# Mutating a minibinder against a fungal CUB domain-containing protein

The target was a CUB domain-containing protein from Agaricomycetes, possibly a single domain of it.

Target sequence: MILPSLSTLLFSLAALSTAVSSVSAVECAEASRFGRLEVVPSTVAPGQAFDVHANLTCAIYFEIIPTYLDYYVEVLTDNNGHEPSIYLGRRDYTYNPLSPVDTFTTSLPYGYYFNGSQYSVVLDMIYPINGTDGSTVNIVGGTQALLNVTLSS

Starting binder sequence: MKELIKKALADNAGRKGNYLAVRVPADEVDELELLGEDIEVEHNGKTYRFQLAASFRETDDDGEEYAILLFKRI

Here is the predicted structure of the unmutated complex.
Amino acid sequence: MILPSLSTLLFSLAALSTAVSSVSAVECAEASRFGRLEVVPSTVAPGQAFDVHANLTCAIYFEIIPTYLDYYVEVLTDNNGHEPSIYLGRRDYTYNPLSPVDTFTTSLPYGYYFNGSQYSVVLDMIYPINGTDGSTVNIVGGTQALLNVTLSS
Amino acid sequence: MKELIKKALADNAGRKGNYLAVRVPADEVDELELLGEDIEVEHNGKTYRFQLAASFRETDDDGEEYAILLFKRI
């Protein structure tokens, strides 16, 4: 229930613009152009298993159909260039209209993890485009999901 | 299905791209029956052909299940 329609923007004389509320049946935002990634559970310790779910529907919507899906554990924010990526592996992607997903179970490797670092599972997808001279160019695009890494003493 | 695609075409007039996405109640569609089917629709005097390119199901906050269908213009 939304109650706080404070009419906040009513006062702006909505100067122009109460006119906007179109909704398409489905909307893929640019932020989803490389799909959506989830990890379950999202809090794990080294050696603990977790499931990875990549939903590629919006990537397909943007005409991005990958050949390979590469998965990493990384610190993407405030890394200061110090923590290298941990490679989880490469998976082939086979296009299937009834299942535009990649789902698998893995475990957090026994790497070096630091308190205070914000880890993510990163998906880098490799997909082809037409180059300016008509050749094939393979592009890398990616998305991520937060992964809370717990360290036992 | 043709009627939903025609409505989606009308709602997305001016939108560019080869794909059209629709959201339909899960009990109103069988995605397996759509696989491999060419779906022709007419809109503004033009004939469009579509094939199912992706589908998945989701459940909204109220527990209602929907199919998300992505059609590629061919």

All structures and changes in binding described here came from computation, not measurement.

## A54I

The first candidate placed isoleucine in the binder's third strand, where Ala54 rested against target Pro100. Binding was examined for A54I, and the predicted result was a loss relative to the starting design, which remained the reference. No reliable bound arrangement emerged, so contacts could not explain the loss, although a branched side chain may have been too bulky here.

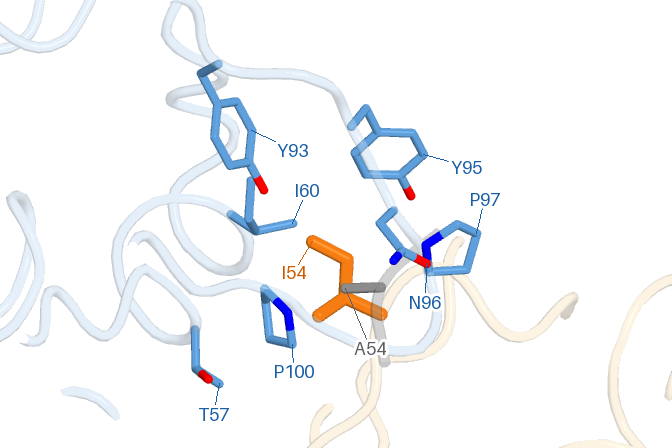
A54I, with the old side chain in gray, the new one in orange and target residues, including Ile60, Tyr95 and Pro100, in blue. In every panel, a dashed line is a polar contact in that particular model; the discussion ignores those that don't recur across predictions.

## S55W

Next along the strand, binder Ser55 hydrogen-bonded to the backbone of target Pro97 through both its backbone and its hydroxyl. Once S55W was introduced, the modelled interaction weakened, and serine was retained. The candidate could not be placed with confidence. Tryptophan lacks the hydroxyl, and its large ring might also have hindered the backbones' approach.

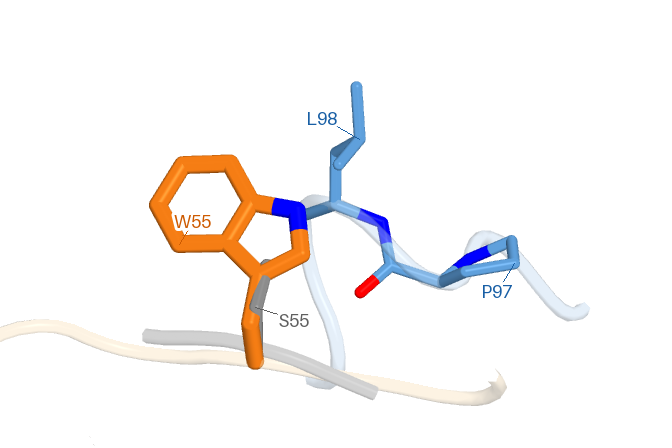
S55W laid onto the earlier design's pose, beside target Pro97 and Leu98.

## Y19N

In the binder's first strand, Tyr19 lay against target Tyr61 and Glu63. The prediction was that, should Y19N be made, recognition of the target would improve, and this candidate became the reference.

Asn19 still touched target Tyr61 and added a hydrogen bond to its backbone, suggesting that a short amide suited this spot better than a ring. Elsewhere, binder Met1 and Leu4 met target Val23, and binder Arg15 formed a salt bridge with target Glu27.

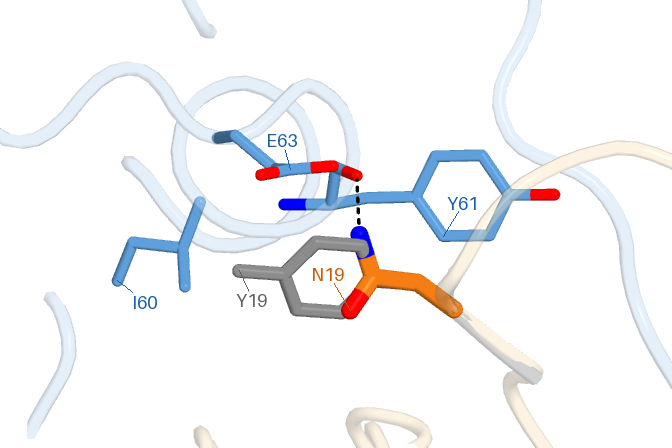
Y19N near target Ile60, Tyr61 and Glu63, with the old binder laid onto the new pose.

## L32D, F56D and L70I

Binder Leu32, in a loop, contacted target Leu98. Phe56 in the third strand met target Asn55 and Val101, and Leu70 in the fourth met target Ile60 and Tyr61. With the reference as the baseline, L32D, F56D and L70I together raised predicted affinity, and all three were carried forward.

Asp56 hydrogen-bonded to target Asn55 and touched Thr57, Ile70 lay against the target helix at Thr57 and Tyr61, and Asp32 only grazed target Leu98. Binder Asn18 exchanged its hydrogen bond to target Glu63 for a backbone-mediated one, Asn19 bonded to the backbone of target Ile60, and Met1 left target Val23. New polar bonds or a better fit against the helix may have helped, but no mutation was isolated.

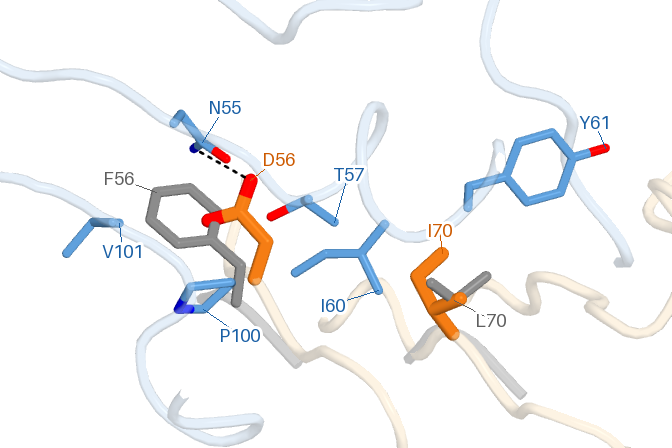
F56D and L70I among target residues including Asn55, Thr57, Ile60 and Tyr61.

## A54V, D56E and I70L

Binder Ala54 touched target Ile60 and Pro100, while Asp56 and Ile70 held their new contacts with target Asn55, Thr57 and Tyr61. When A54V, D56E and I70L were introduced into the reference, computed binding was greatly weakened, and the set was discarded. No dependable complex revealed the cause, though crowding at position 54 would agree with the A54I result.

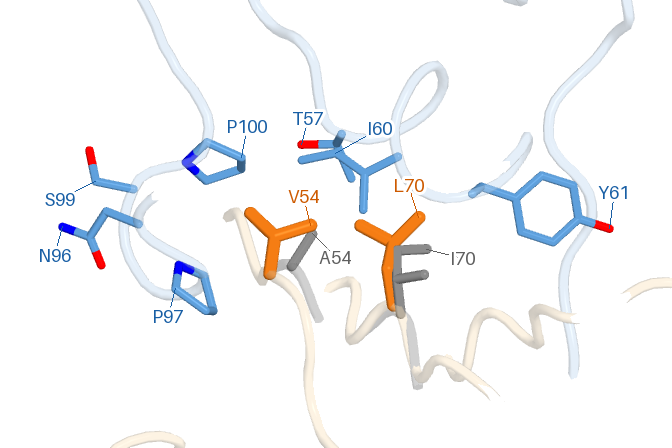
A54V and I70L laid onto the earlier design's pose, near target Thr57, Ile60, Tyr61 and Pro100.

## A13S

Ala13, in a binder loop, had no lasting contact with the target. A13S was predicted to leave the binder about as able to bind as before, and was not adopted. Serine merely brushed target Glu27, probably too lightly for its hydroxyl to matter.

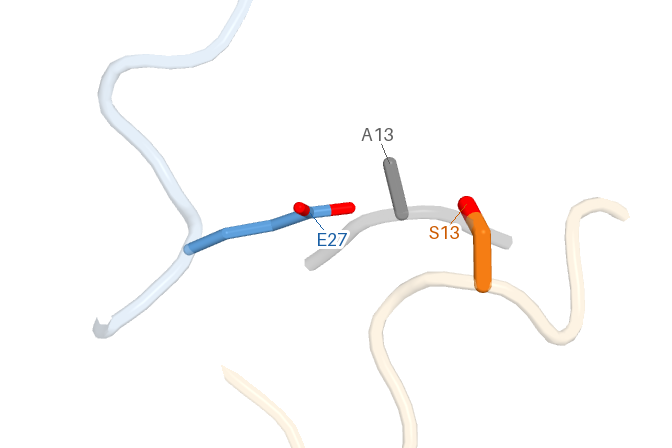
A13S beside target Glu27.

## R23Y

Arg23, in the binder's first strand, paired backbone to backbone with target Ser24 and leaned on Val26. When binding was examined for R23Y, the computed result was a large loss, so arginine stayed. The candidate had no trustworthy pose. A rigid ring may have fitted poorly where a flexible chain could bend aside.

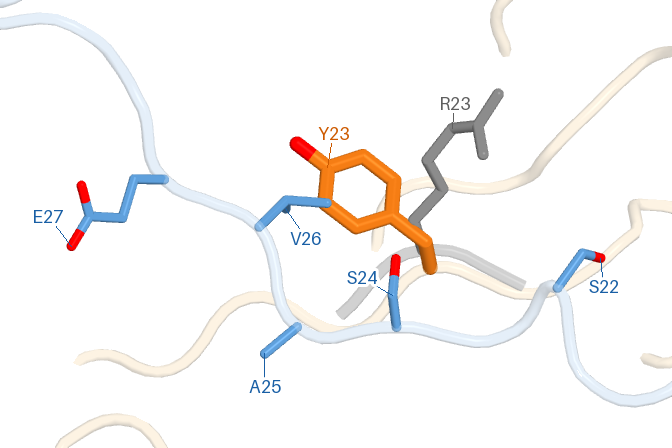
R23Y laid onto the earlier design's pose, near target Ser24, Ala25 and Val26.

## N19R, V22K and S55K

Binder Asn19 bonded to the target backbone at Ile60 and Tyr61, as Ser55 did at Pro97, while binder Val22 skimmed target Ser24, Ala25 and Val26. Once N19R, V22K and S55K were introduced, the predicted interaction weakened sharply, and the reference stood. No convincing complex was obtained. Long cationic chains had replaced two compact hydrogen-bonding residues, a plausible cost, but the blame could not be apportioned.

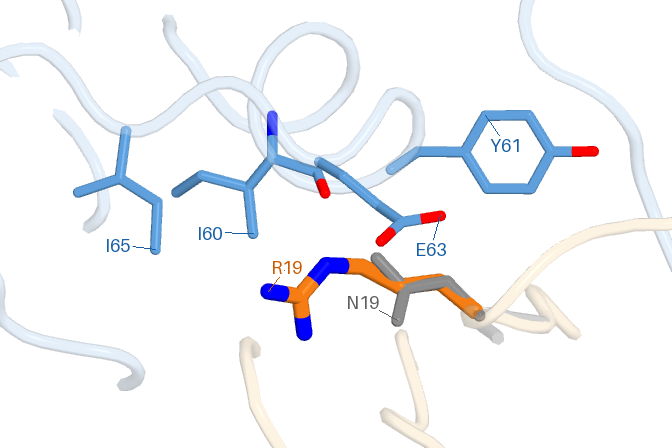
N19R laid onto the earlier design's pose, near target Ile60, Tyr61 and Glu63.

## D32E

Binder Asp32 scarcely reached target Leu98. Were D32E made, recognition was expected to continue essentially unaltered, and the reference kept aspartate. The longer glutamate did settle against Leu98, but this contact was apparently worth little.

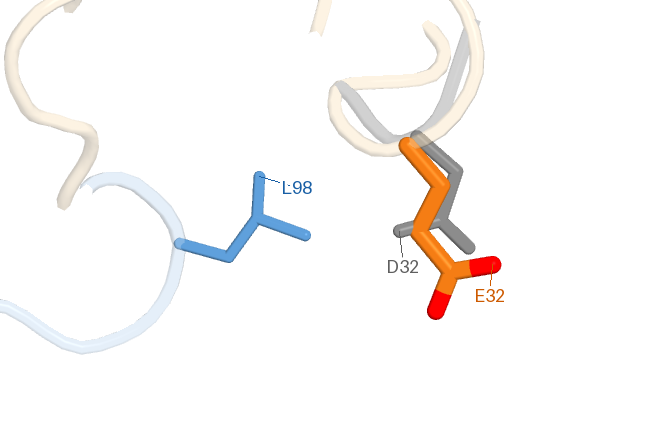
D32E beside target Leu98, with the old binder laid onto the new pose.

## A13Y, K16E and N19I

Binder Ala13 lacked a steady partner, and Asn19 bonded to the target backbone. Lys16, in a binder loop, formed a salt bridge with target Glu30, touched Tyr61 and Phe62, and lay near the target's like-charged Arg33. Against the reference, A13Y, K16E and N19I kept predicted affinity near baseline and were not retained.

Tyr13 met target Ala25 and Glu27 and made a backbone hydrogen bond with Tyr61. Ile19 touched target Tyr61 and Glu63, and binder Arg15 gained a salt bridge to the latter. However, Glu16 disengaged, and the hydrogen bonds from binder positions 18 and 19 disappeared. Gains and losses may have cancelled.

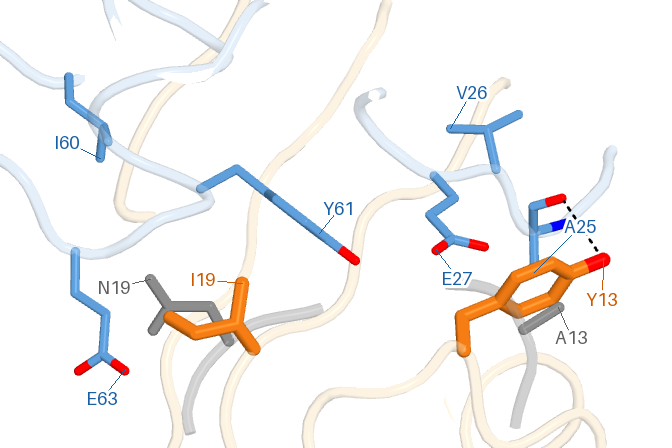
N19I and A13Y among target residues including Ala25, Glu27, Tyr61 and Glu63.

## K7I, A8M and L20E

In the binder's first helix, Lys7 grazed target Val23 and Ser24, and Ala8 grazed target Ala25. Leu20, in its first strand, just reached target Tyr61. When K7I, A8M and L20E entered the reference, modelled binding was essentially unchanged, and none was kept.

Met8 spread across target Val23, Ser24 and Ala25, Ile7 made no stable contact, and Glu20 remained marginal. Binder Met1 regained target Val23, while Asn18 lost its bond to target Glu63, perhaps offsetting the added packing.

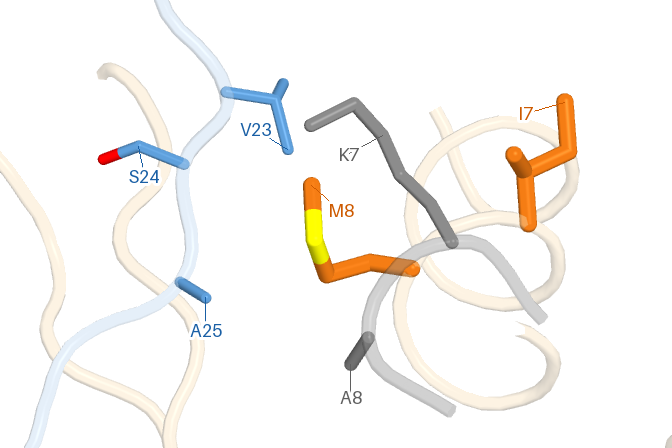
A8M and K7I beside target Val23, Ser24 and Ala25.

## E28M

Glu28, in a binder loop, made glancing contact with target Val23. E28M was predicted to leave the binder about equally able to bind, and was set aside. Methionine rested on the valine, but this nonpolar pairing may have been too peripheral to count.

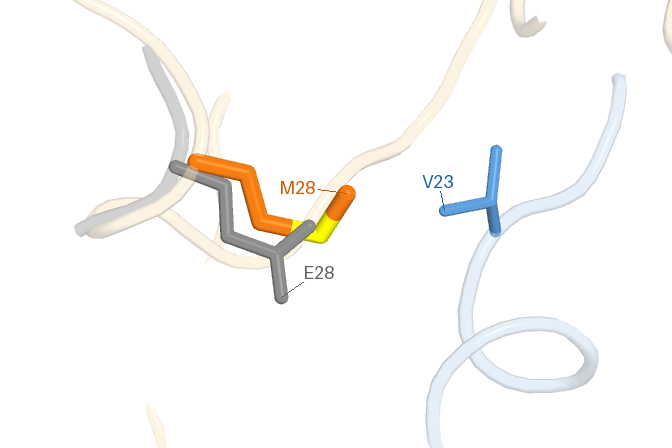
E28M beside target Val23.

## D56L

Binder Asp56 hydrogen-bonded to target Asn55 and touched Thr57. Binding was examined for D56L, and the predicted result was a gain, making this candidate the reference.

Leu56 nestled against target Thr57, Pro100 and Val101. This largely nonpolar patch probably suited leucine better than a carboxylate, which is costly to strip of water. Binder Glu58 took over hydrogen bonding to target Asn55. Binder Asn19 switched a bond from target Ile60 to Glu63, which lost its bond with binder Asn18.

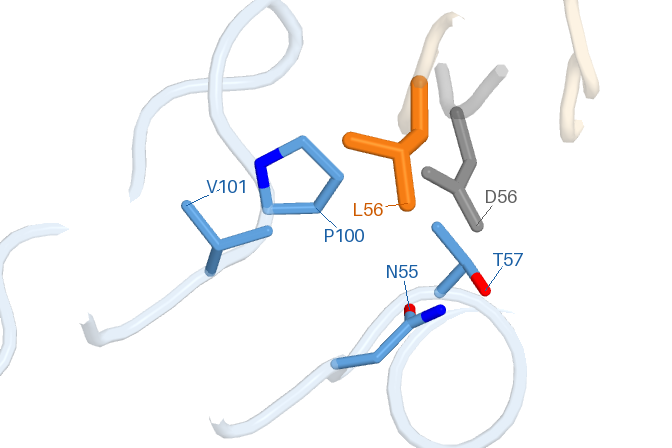
D56L among target Asn55, Thr57, Pro100 and Val101.

## L4A, R23Q and D32E

Leu4, in the binder's first helix, contacted target Val23, Arg23 paired with the backbone of target Ser24, and Asp32 brushed target Leu98. Once L4A, R23Q and D32E were introduced, the computed interaction strengthened, and the trio passed into the reference.

All three positions kept their contacts, while binder Asn19 traded its bond to target Glu63 for one to the Ile60 backbone. These contacts did little to explain the gain. D32E alone had been neutral earlier, which pointed tentatively to the other two mutations.

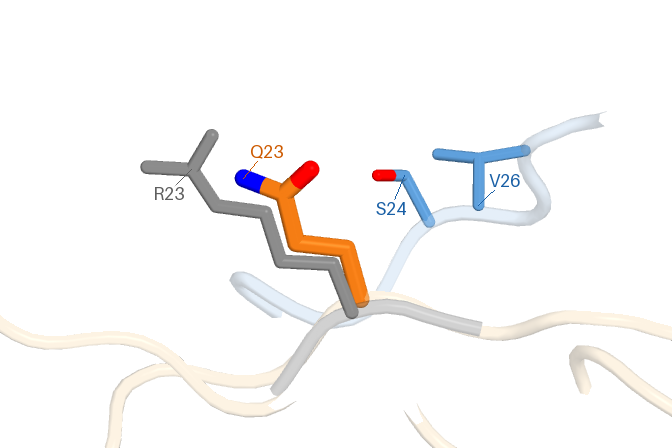
R23Q beside target Ser24 and Val26.

## A4L, Q23R and I70L

Binder Ala4 touched target Val23, Gln23 paired with target Ser24, and Ile70 covered target Thr57, Ile60 and Tyr61. Should A4L, Q23R and I70L be made, the prediction ran, recognition would deteriorate severely. The reference was kept.

Positions 4 and 23 held their contacts, but Leu70 no longer reached target Thr57. Binder Asn19 lost its bond to target Ile60, while binder Ile68 met target Val26. Isoleucine's branching near the backbone may have fitted the helix better, although the two accompanying reversions prevented a firm attribution.

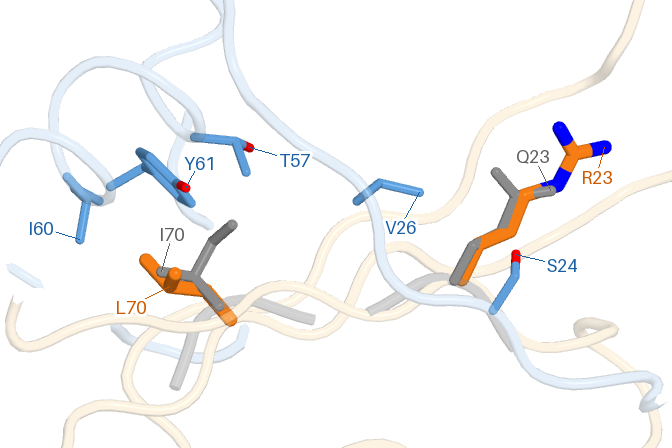
I70L and Q23R with target Ser24, Val26, Thr57, Ile60 and Tyr61.

## Q23F

Binder Gln23 engaged target Ser24 through its backbone. With the reference as the baseline, Q23F lowered predicted affinity and was dropped.

Phe23 preserved that bond and added contact with target Val26. Elsewhere, binder Asn12 met target Ala25 and Asn19 rearranged its hydrogen bonds, but binder Arg15 lost its salt bridge to target Glu27 and Ala21 left target Tyr61. Together with R23Y, this suggested that a ring here unsettled the surrounding interface.

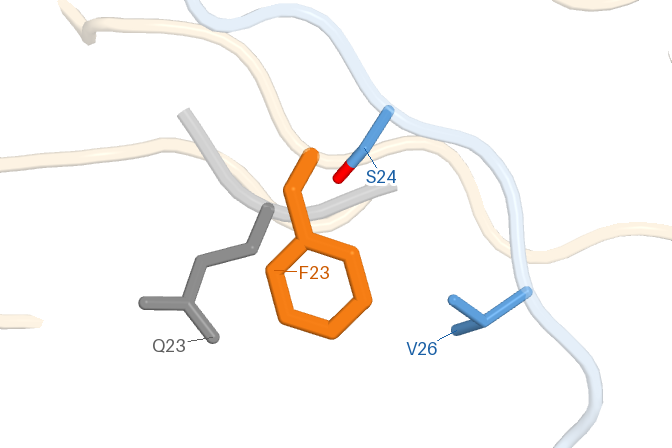
Q23F beside target Ser24 and Val26.

## L35H

Leu35, in a binder loop, lay against target Pro97 and Leu98. When L35H was introduced, predicted binding was left much the same, and leucine remained. Histidine touched the same pair, implying some tolerance of polarity in a side chain of similar size.

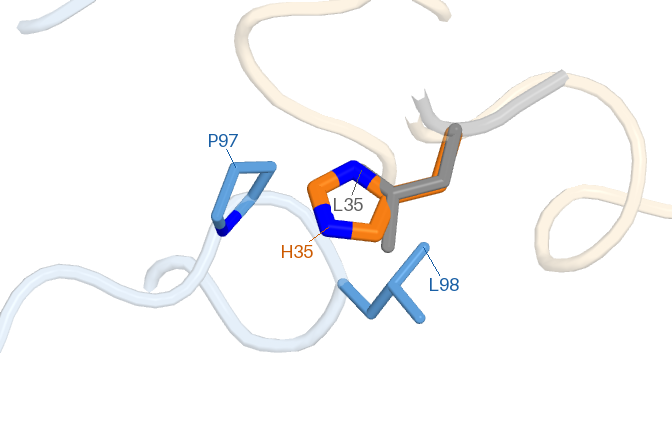
L35H beside target Pro97 and Leu98.

## N12E

Asn12, in the binder's first helix, hardly touched target Ala25. N12E was expected to leave the binder roughly as able to bind, and was not carried forward. Glutamate made fuller contact with Ala25, but a methyl group presumably offered its charge nothing.

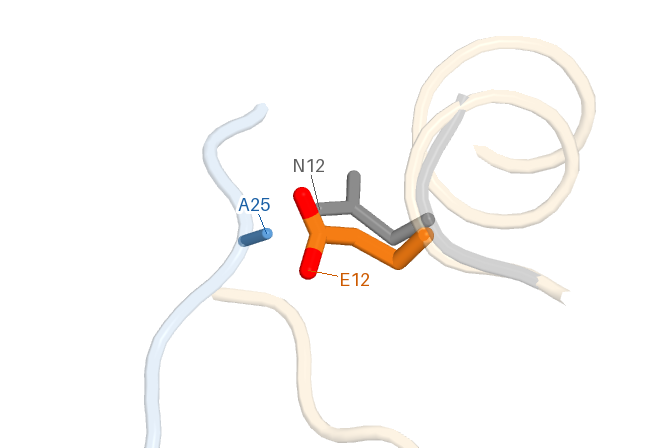
N12E beside target Ala25.

## E58D

Glu58, in the binder's third strand, now only skimmed target Asn55. Binding was examined for E58D, and the computed result was near parity, leaving the reference in place. The shorter aspartate had no persistent target contact, suggesting that the original touch had contributed little.

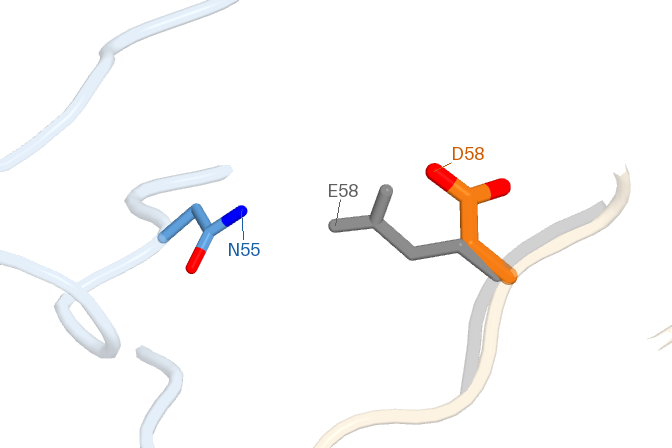
E58D beside target Asn55.

## What the target wants from a binder

The best design overall arose from the L4A, R23Q and D32E candidate. Relative to the start it carried L4A, Y19N, R23Q, L32E, F56L and L70I, and it was predicted to bind far better, through a confidently modelled interface.

Final binder sequence: MKEAIKKALADNAGRKGNNLAVQVPADEVDEEELLGEDIEVEHNGKTYRFQLAASLRETDDDGEEYAILIFKRI

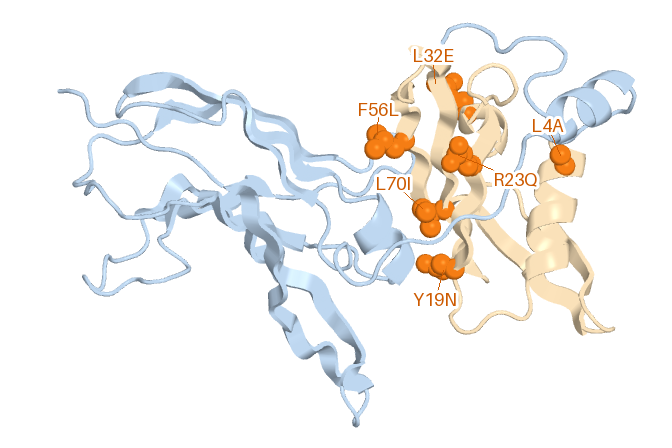
The final complex, with the target pale blue, the binder pale orange and side chains that differ from the start as orange spheres.

The predictions favored a binder anchored by backbone hydrogen bonds, from its Ala21 and Gln23 to target Val26 and Ser24, and from its Ala53 and Ser55 to target Tyr95 and Pro97. Short polar side chains, asparagine at 19 and serine at 55, added bonds to the target backbone, while binder Arg15 paired with target Glu27.

For packing, they favored alanine at 54, leucine at 56 against target Pro100 and Val101, and, less certainly, isoleucine at 70 against the target helix. Nonpolar binder residues at 1, 4, 5 and 24 gathered around target Val23, and position 35 accepted leucine or histidine.

They disfavored aromatic rings at 23 and added bulk at 54 or 55, and both combinations containing I70L fared poorly. Extra contact from binder positions 12, 13, 28 or 32 brought no clear predicted benefit on its own.